# Nanobody mutations against a response regulator receiver protein

The target is a response regulator receiver protein from Spongiibacteraceae.

Target sequence: MTETRSPSFWIVDDSKADRIIFKETLSRLGTQLRLREIDDGEILLNELDHKKNGELPDVIFLDISMRRMNGKSALQFIREDKRYDHIYIVMQTVSYRERSECIALGADAFISKSTNFNSYLKKLAAVISDWREGA

Starting nanobody, numbered sequentially along the chain: EVQLVESGGGLVQAGGSLRLSCAASGFAVSTAVMDWYRQAPGKQRVVVASIVQSGGTIYSNSVKGRFTISRDNAKNTVYLQMNSLKPEDTAVYYCAALKVIRRLGRLIEYWGQGTQVTVSS

However believable they seem, all structures and binding effects here are computed predictions, not measurements.

## 1. S54N and R102I

What happens when the starting design, the first incumbent, receives S54N in CDR2 and R102I in CDR3?

Result: Predicted affinity falls. Binder Ser54 only grazes target Leu29, but Arg102 forms a salt bridge with target Asp130 and hydrogen-bonds to its backbone. Isoleucine's side chain can do neither, a plausible cost, although the candidate cannot be placed reliably and neither mutation is tested alone.

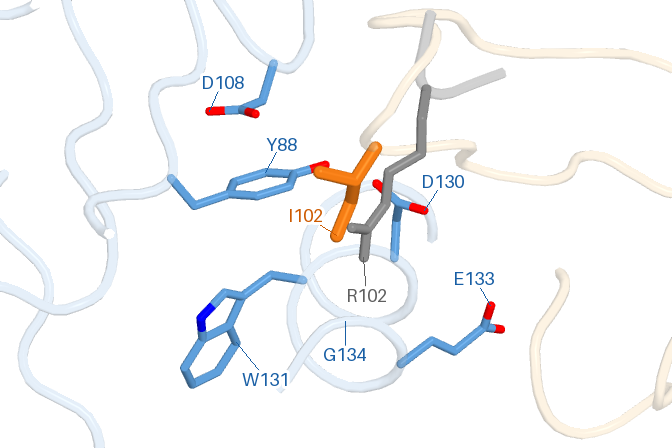
R102I overlaid on the incumbent's pose, with the old side chain gray, the new one orange and target residues, including Tyr88, Asp108 and Asp130, blue. Throughout, dashed lines are the polar contacts of just the one model drawn; the description keeps to bonds found in a majority of the models.

## 2. L104R

How does L104R in CDR3 compare with the incumbent?

Result: It is expected to hurt. Binder Leu104 lightly brushes target Ile103. A charged side chain may suit that hydrophobic neighbor less well, but with the candidate's pose uncertain, so faint a contact explains little.

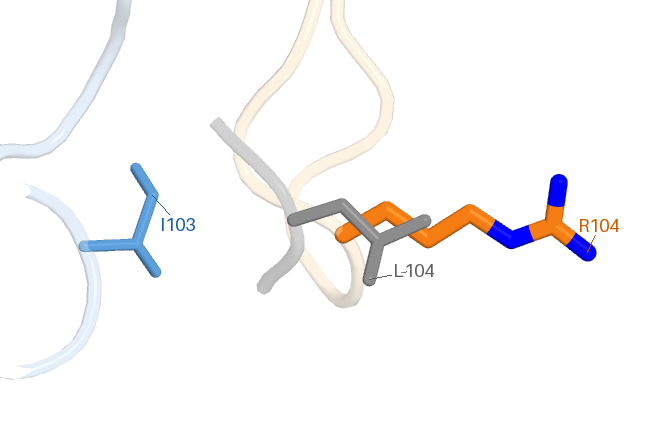
L104R beside target Ile103.

## 3. S54G and L104R

What if L104R comes with S54G in CDR2?

Result: Predicted binding is essentially unchanged, and the incumbent stays. Binder Gly54 loses serine's glancing contact with target Leu29, while Arg104 skims target Ile103 as leucine does. These contacts do not explain why the pair fares better than L104R alone.

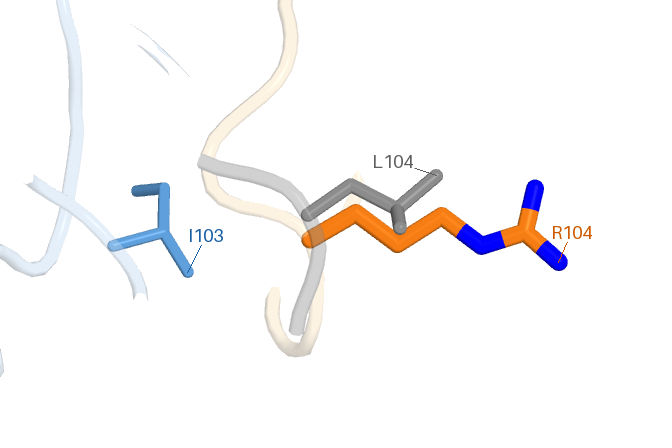
L104R in this candidate, with target Ile103.

## 4. R103W and L107M

What do R103W and L107M, both in CDR3, do together?

Result: Computed binding goes down. Binder Arg103 hardly reaches target Ile103, whereas Leu107 rests against target Ile111 and Lys123. Flexible methionine might fill that space less snugly, but the model gives no dependable placement, and the bulky tryptophan could also be responsible.

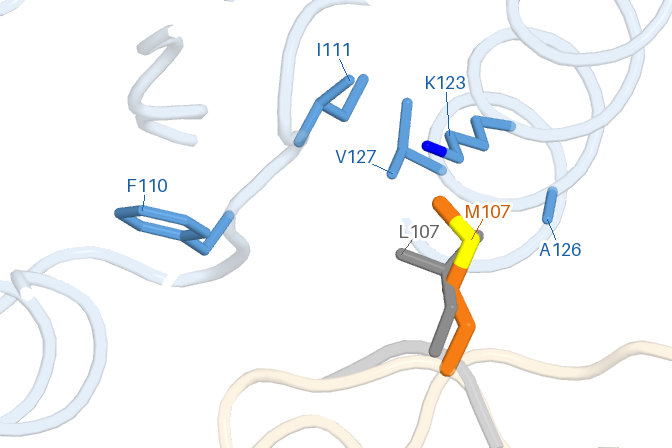
L107M among target Phe110, Ile111, Lys123, Ala126 and Val127.

## 5. D35E and I58V

How does the design respond to D35E in CDR1 and I58V in CDR2?

Result: Predicted binding is reduced. Binder Asp35 forms a salt bridge with target Lys122, and Ile58 lies against target Asn118. Glutamate keeps the charge but adds a carbon, while valine removes one. The new contacts are uncertain, but side-chain length may matter at either site.

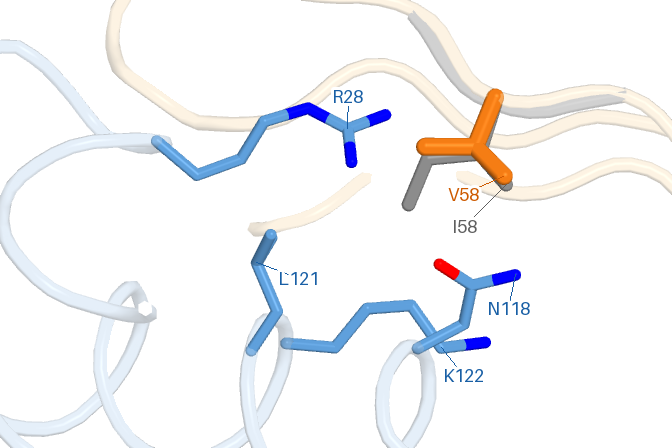
I58V overlaid on the incumbent's pose, near target Arg28, Asn118, Leu121 and Lys122.

## 6. V100F

Does V100F in CDR3 change the prediction?

Result: Predicted affinity falls. Binder Val100 sits against target Val127 and Asp130, and the phenylalanine candidate has no trustworthy pose. A ring without a hydrogen-bond donor may be a poor match for this partly polar site, at least with the rest of the loop unchanged.

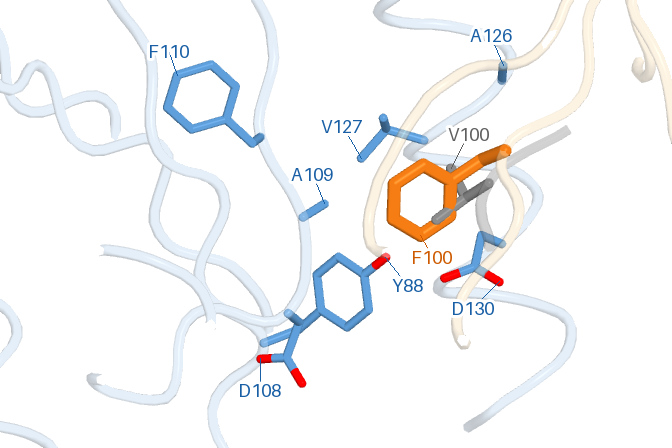
V100F with target residues including Asp108, Val127 and Asp130.

## 7. V33T and L107F

What follows from pairing V33T in CDR1 with L107F in CDR3?

Result: The pair is expected to hurt. Binder Val33 leans on target Lys122, and Leu107 on target Ile111 and Lys123. Threonine puts a hydroxyl into a probably hydrophobic contact, while phenylalanine adds bulk. Without a reliable model of the complex or single mutants, their effects cannot be separated.

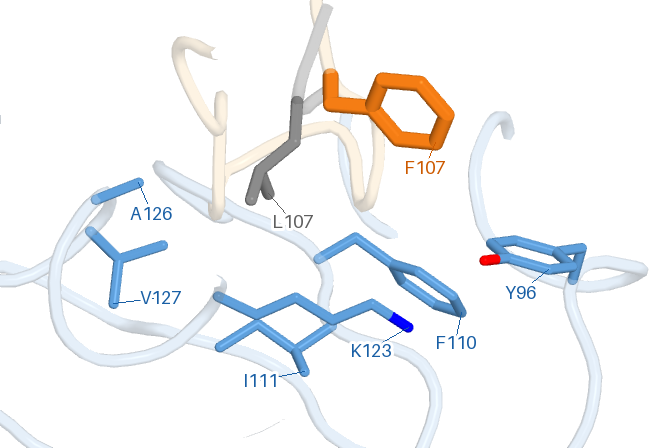
L107F overlaid on the incumbent's pose, near target Ile111, Lys123 and Val127.

## 8. G105F

How does G105F in CDR3 fare?

Result: Computed binding goes down. Binder Gly105 shares a backbone-to-backbone hydrogen bond with target Phe110. Glycine permits close approaches and tight turns that a large ring could obstruct, though this remains an inference because the candidate's placement is unresolved.

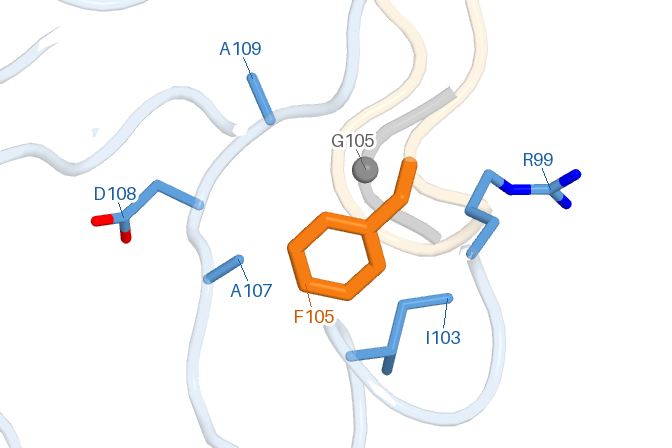
G105F near target Arg99, Ile103 and Asp108.

## 9. R106Q

What is the effect of R106Q in CDR3?

Result: Predicted affinity rises, and this candidate becomes the incumbent. Binder Arg106 lies against target Arg99, bringing two positive charges together. Neutral glutamine keeps the contact and probably relieves the repulsion. Nearby, binder Leu104 gains a backbone hydrogen bond to the same target arginine.

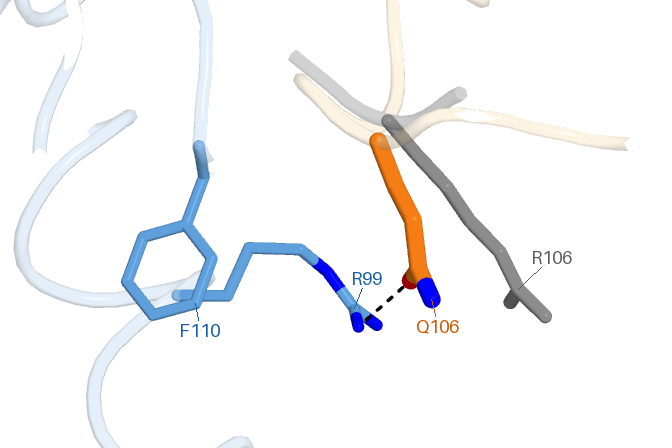
R106Q beside target Arg99 and Phe110.

## 10. V100Y and L107F

With R106Q carried forward, what do V100Y and L107F in CDR3 do?

Result: Predicted binding is greatly improved, and both mutations join the incumbent. Binder Tyr100 keeps valine's contacts with target Val127 and Asp130, extends to Asp108, Ala109 and Ala126, and hydrogen-bonds to the Asp108 backbone. Binder Phe107 leaves target Ile111, retains Lys123 and picks up Ala126 and Val127.

Neighboring contacts shift too. Binder Arg102 now reaches target Tyr88 and Asp108, while Leu98 loses target Ala126. Binder Gly105 gives up its bond to target Phe110 and replaces Leu104 as the backbone partner of target Arg99.

The two rings plausibly cover a shared hydrophobic patch, with tyrosine supplying the donor that phenylalanine lacks in candidate 6. Neither mutation can take the credit alone.

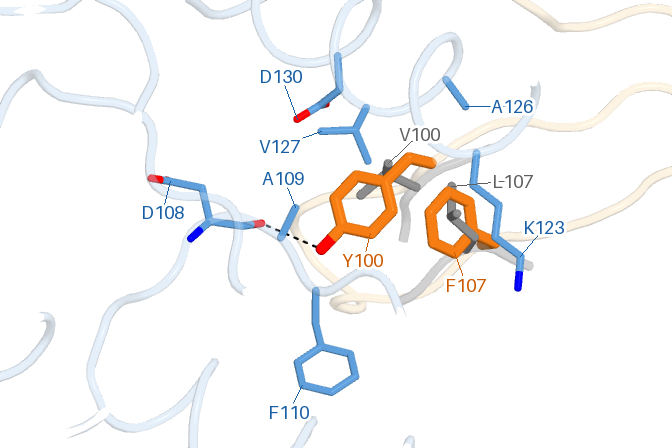
V100Y and L107F with target residues including Asp108, Lys123, Ala126 and Val127.

## 11. D35Y and R102Q

How do D35Y in CDR1 and R102Q in CDR3 affect the new incumbent?

Result: Predicted affinity falls sharply, and no convincing pose emerges. The mutations remove the charges behind two salt bridges, binder Asp35 to target Lys122 and binder Arg102 to target Asp130. Losing these pairings is a likely cause, though each one's share is unknown.

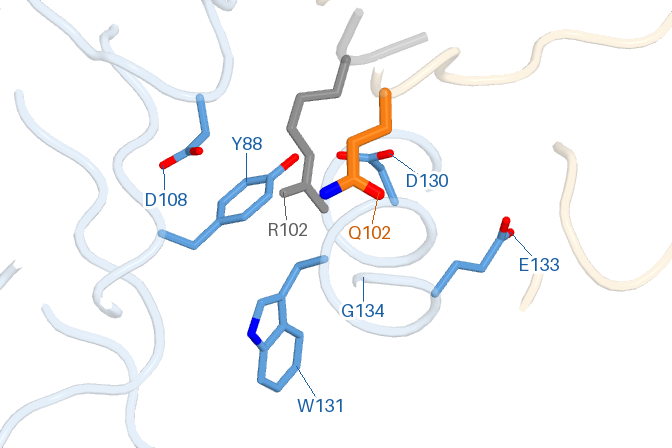
R102Q overlaid on the incumbent's pose, near target Tyr88, Asp108 and Asp130.

## 12. V33I and Y100N

What comes of V33I in CDR1 together with Y100N in CDR3?

Result: Computed binding goes down steeply. Isoleucine adds bulk where binder Val33 meets target Lys122. Asparagine can form hydrogen bonds, but is probably too small to reach the target's Asp108 backbone while covering Ala126 and Val127 as Tyr100 does. Either mutation could contribute, and the resulting contacts are uncertain.

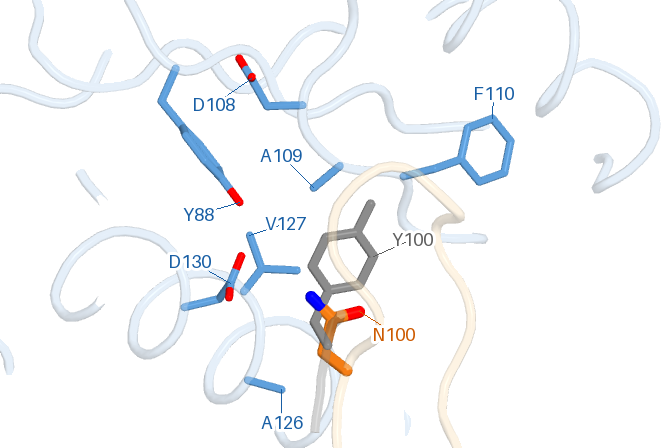
Y100N with target residues including Asp108, Ala126 and Val127.

## 13. Y100V and R102N

Where does a candidate with Y100V and R102N in CDR3 stand?

Result: These mutations are expected to hurt badly. Returning to valine removes the binder's ring and the hydroxyl available to the target's Asp108 backbone. Asparagine lacks the length and charge with which Arg102 engages target Asp130. Both losses may count, but the complex cannot be modelled with confidence.

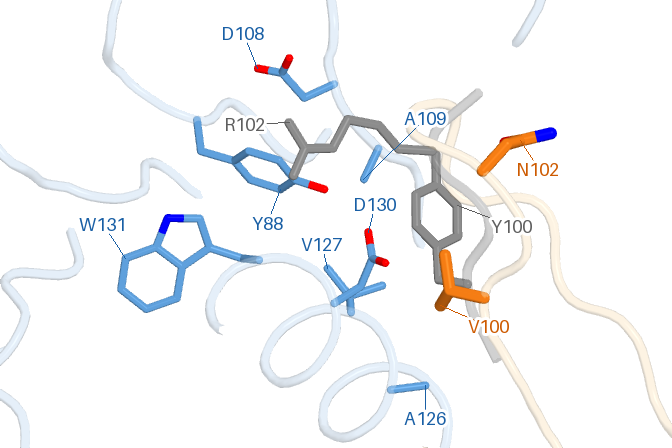
Y100V and R102N near target Tyr88, Asp108, Val127 and Asp130.

## 14. Y100W

What does Y100W in CDR3 do by itself?

Result: Predicted binding is about the same, so the incumbent keeps tyrosine. Binder Trp100 preserves the hydrogen bond to the target's Asp108 backbone, loses target Ala126 and adds target Ile103 and Phe110. Either aromatic side chain with a donor appears to serve here.

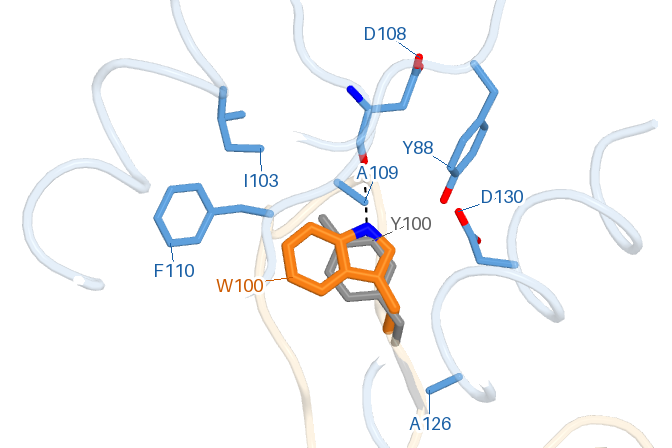
Y100W among target residues including Ile103, Asp108 and Phe110.

## 15. G56P and Y100W

What happens when G56P in CDR2 accompanies Y100W?

Result: Computed binding goes up, and both mutations are kept. Binder Gly56 has no consistent target partner, whereas Pro56 settles against target Leu29. Binder Trp100 keeps the bond to the target's Asp108 backbone and lies against its Ala109, Phe110, Val127 and Asp130. Binder Gln106 regains contact with target Arg99, while Arg102 loses target Asp108.

Since Y100W alone makes little difference, proline is the likely source of the gain, perhaps by adding hydrophobic contact and stiffening CDR2.

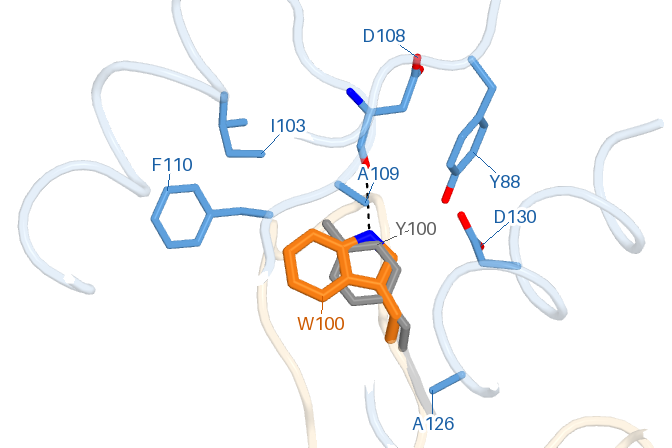
Y100W in this candidate, near target Asp108, Ala109, Phe110 and Asp130.

## What the target wants from a binder

Candidate 15 is the best overall, carrying G56P, V100W, R106Q and L107F. Its interface is modelled with confidence, and its predicted binding is far better than the starting design's.

Final sequence: EVQLVESGGGLVQAGGSLRLSCAASGFAVSTAVMDWYRQAPGKQRVVVASIVQSGPTIYSNSVKGRFTISRDNAKNTVYLQMNSLKPEDTAVYYCAALKWIRRLGQFIEYWGQGTQVTVSS

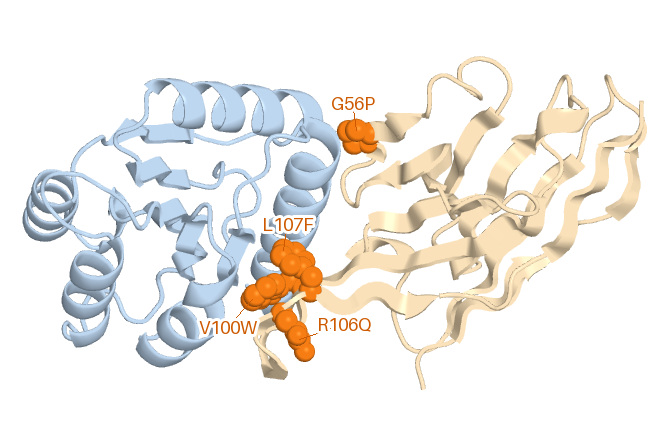
The final complex, with the target pale blue, the binder pale orange and side chains that differ from the start as orange spheres.

In CDR3, the predictions favor tyrosine or tryptophan at position 100, able to cover target Val127 and donate a hydrogen bond to the target's Asp108 backbone. They favor it in combination with binder Phe107, which lies over target Lys123, Ala126 and Val127. In CDR2, they favor Pro56 against target Leu29.

Around these contacts, the favored designs match the target's charges: binder Asp35 faces target Lys122, binder Arg102 faces target Asp130, and neutral binder Gln106 sits beside target Arg99. They also keep glycine at 105, where the loop's backbone meets the target, and the hydrophobic binder residues Val33 and Ile58.

The predictions argue against a positive charge at 106, a bulky ring at 105, and probably a small side chain or a ring without a donor at 100. Candidates that alter binder positions 33, 35, 58 or 102 all lose predicted affinity, but each carries two mutations, so the individual needs of those positions are less certain.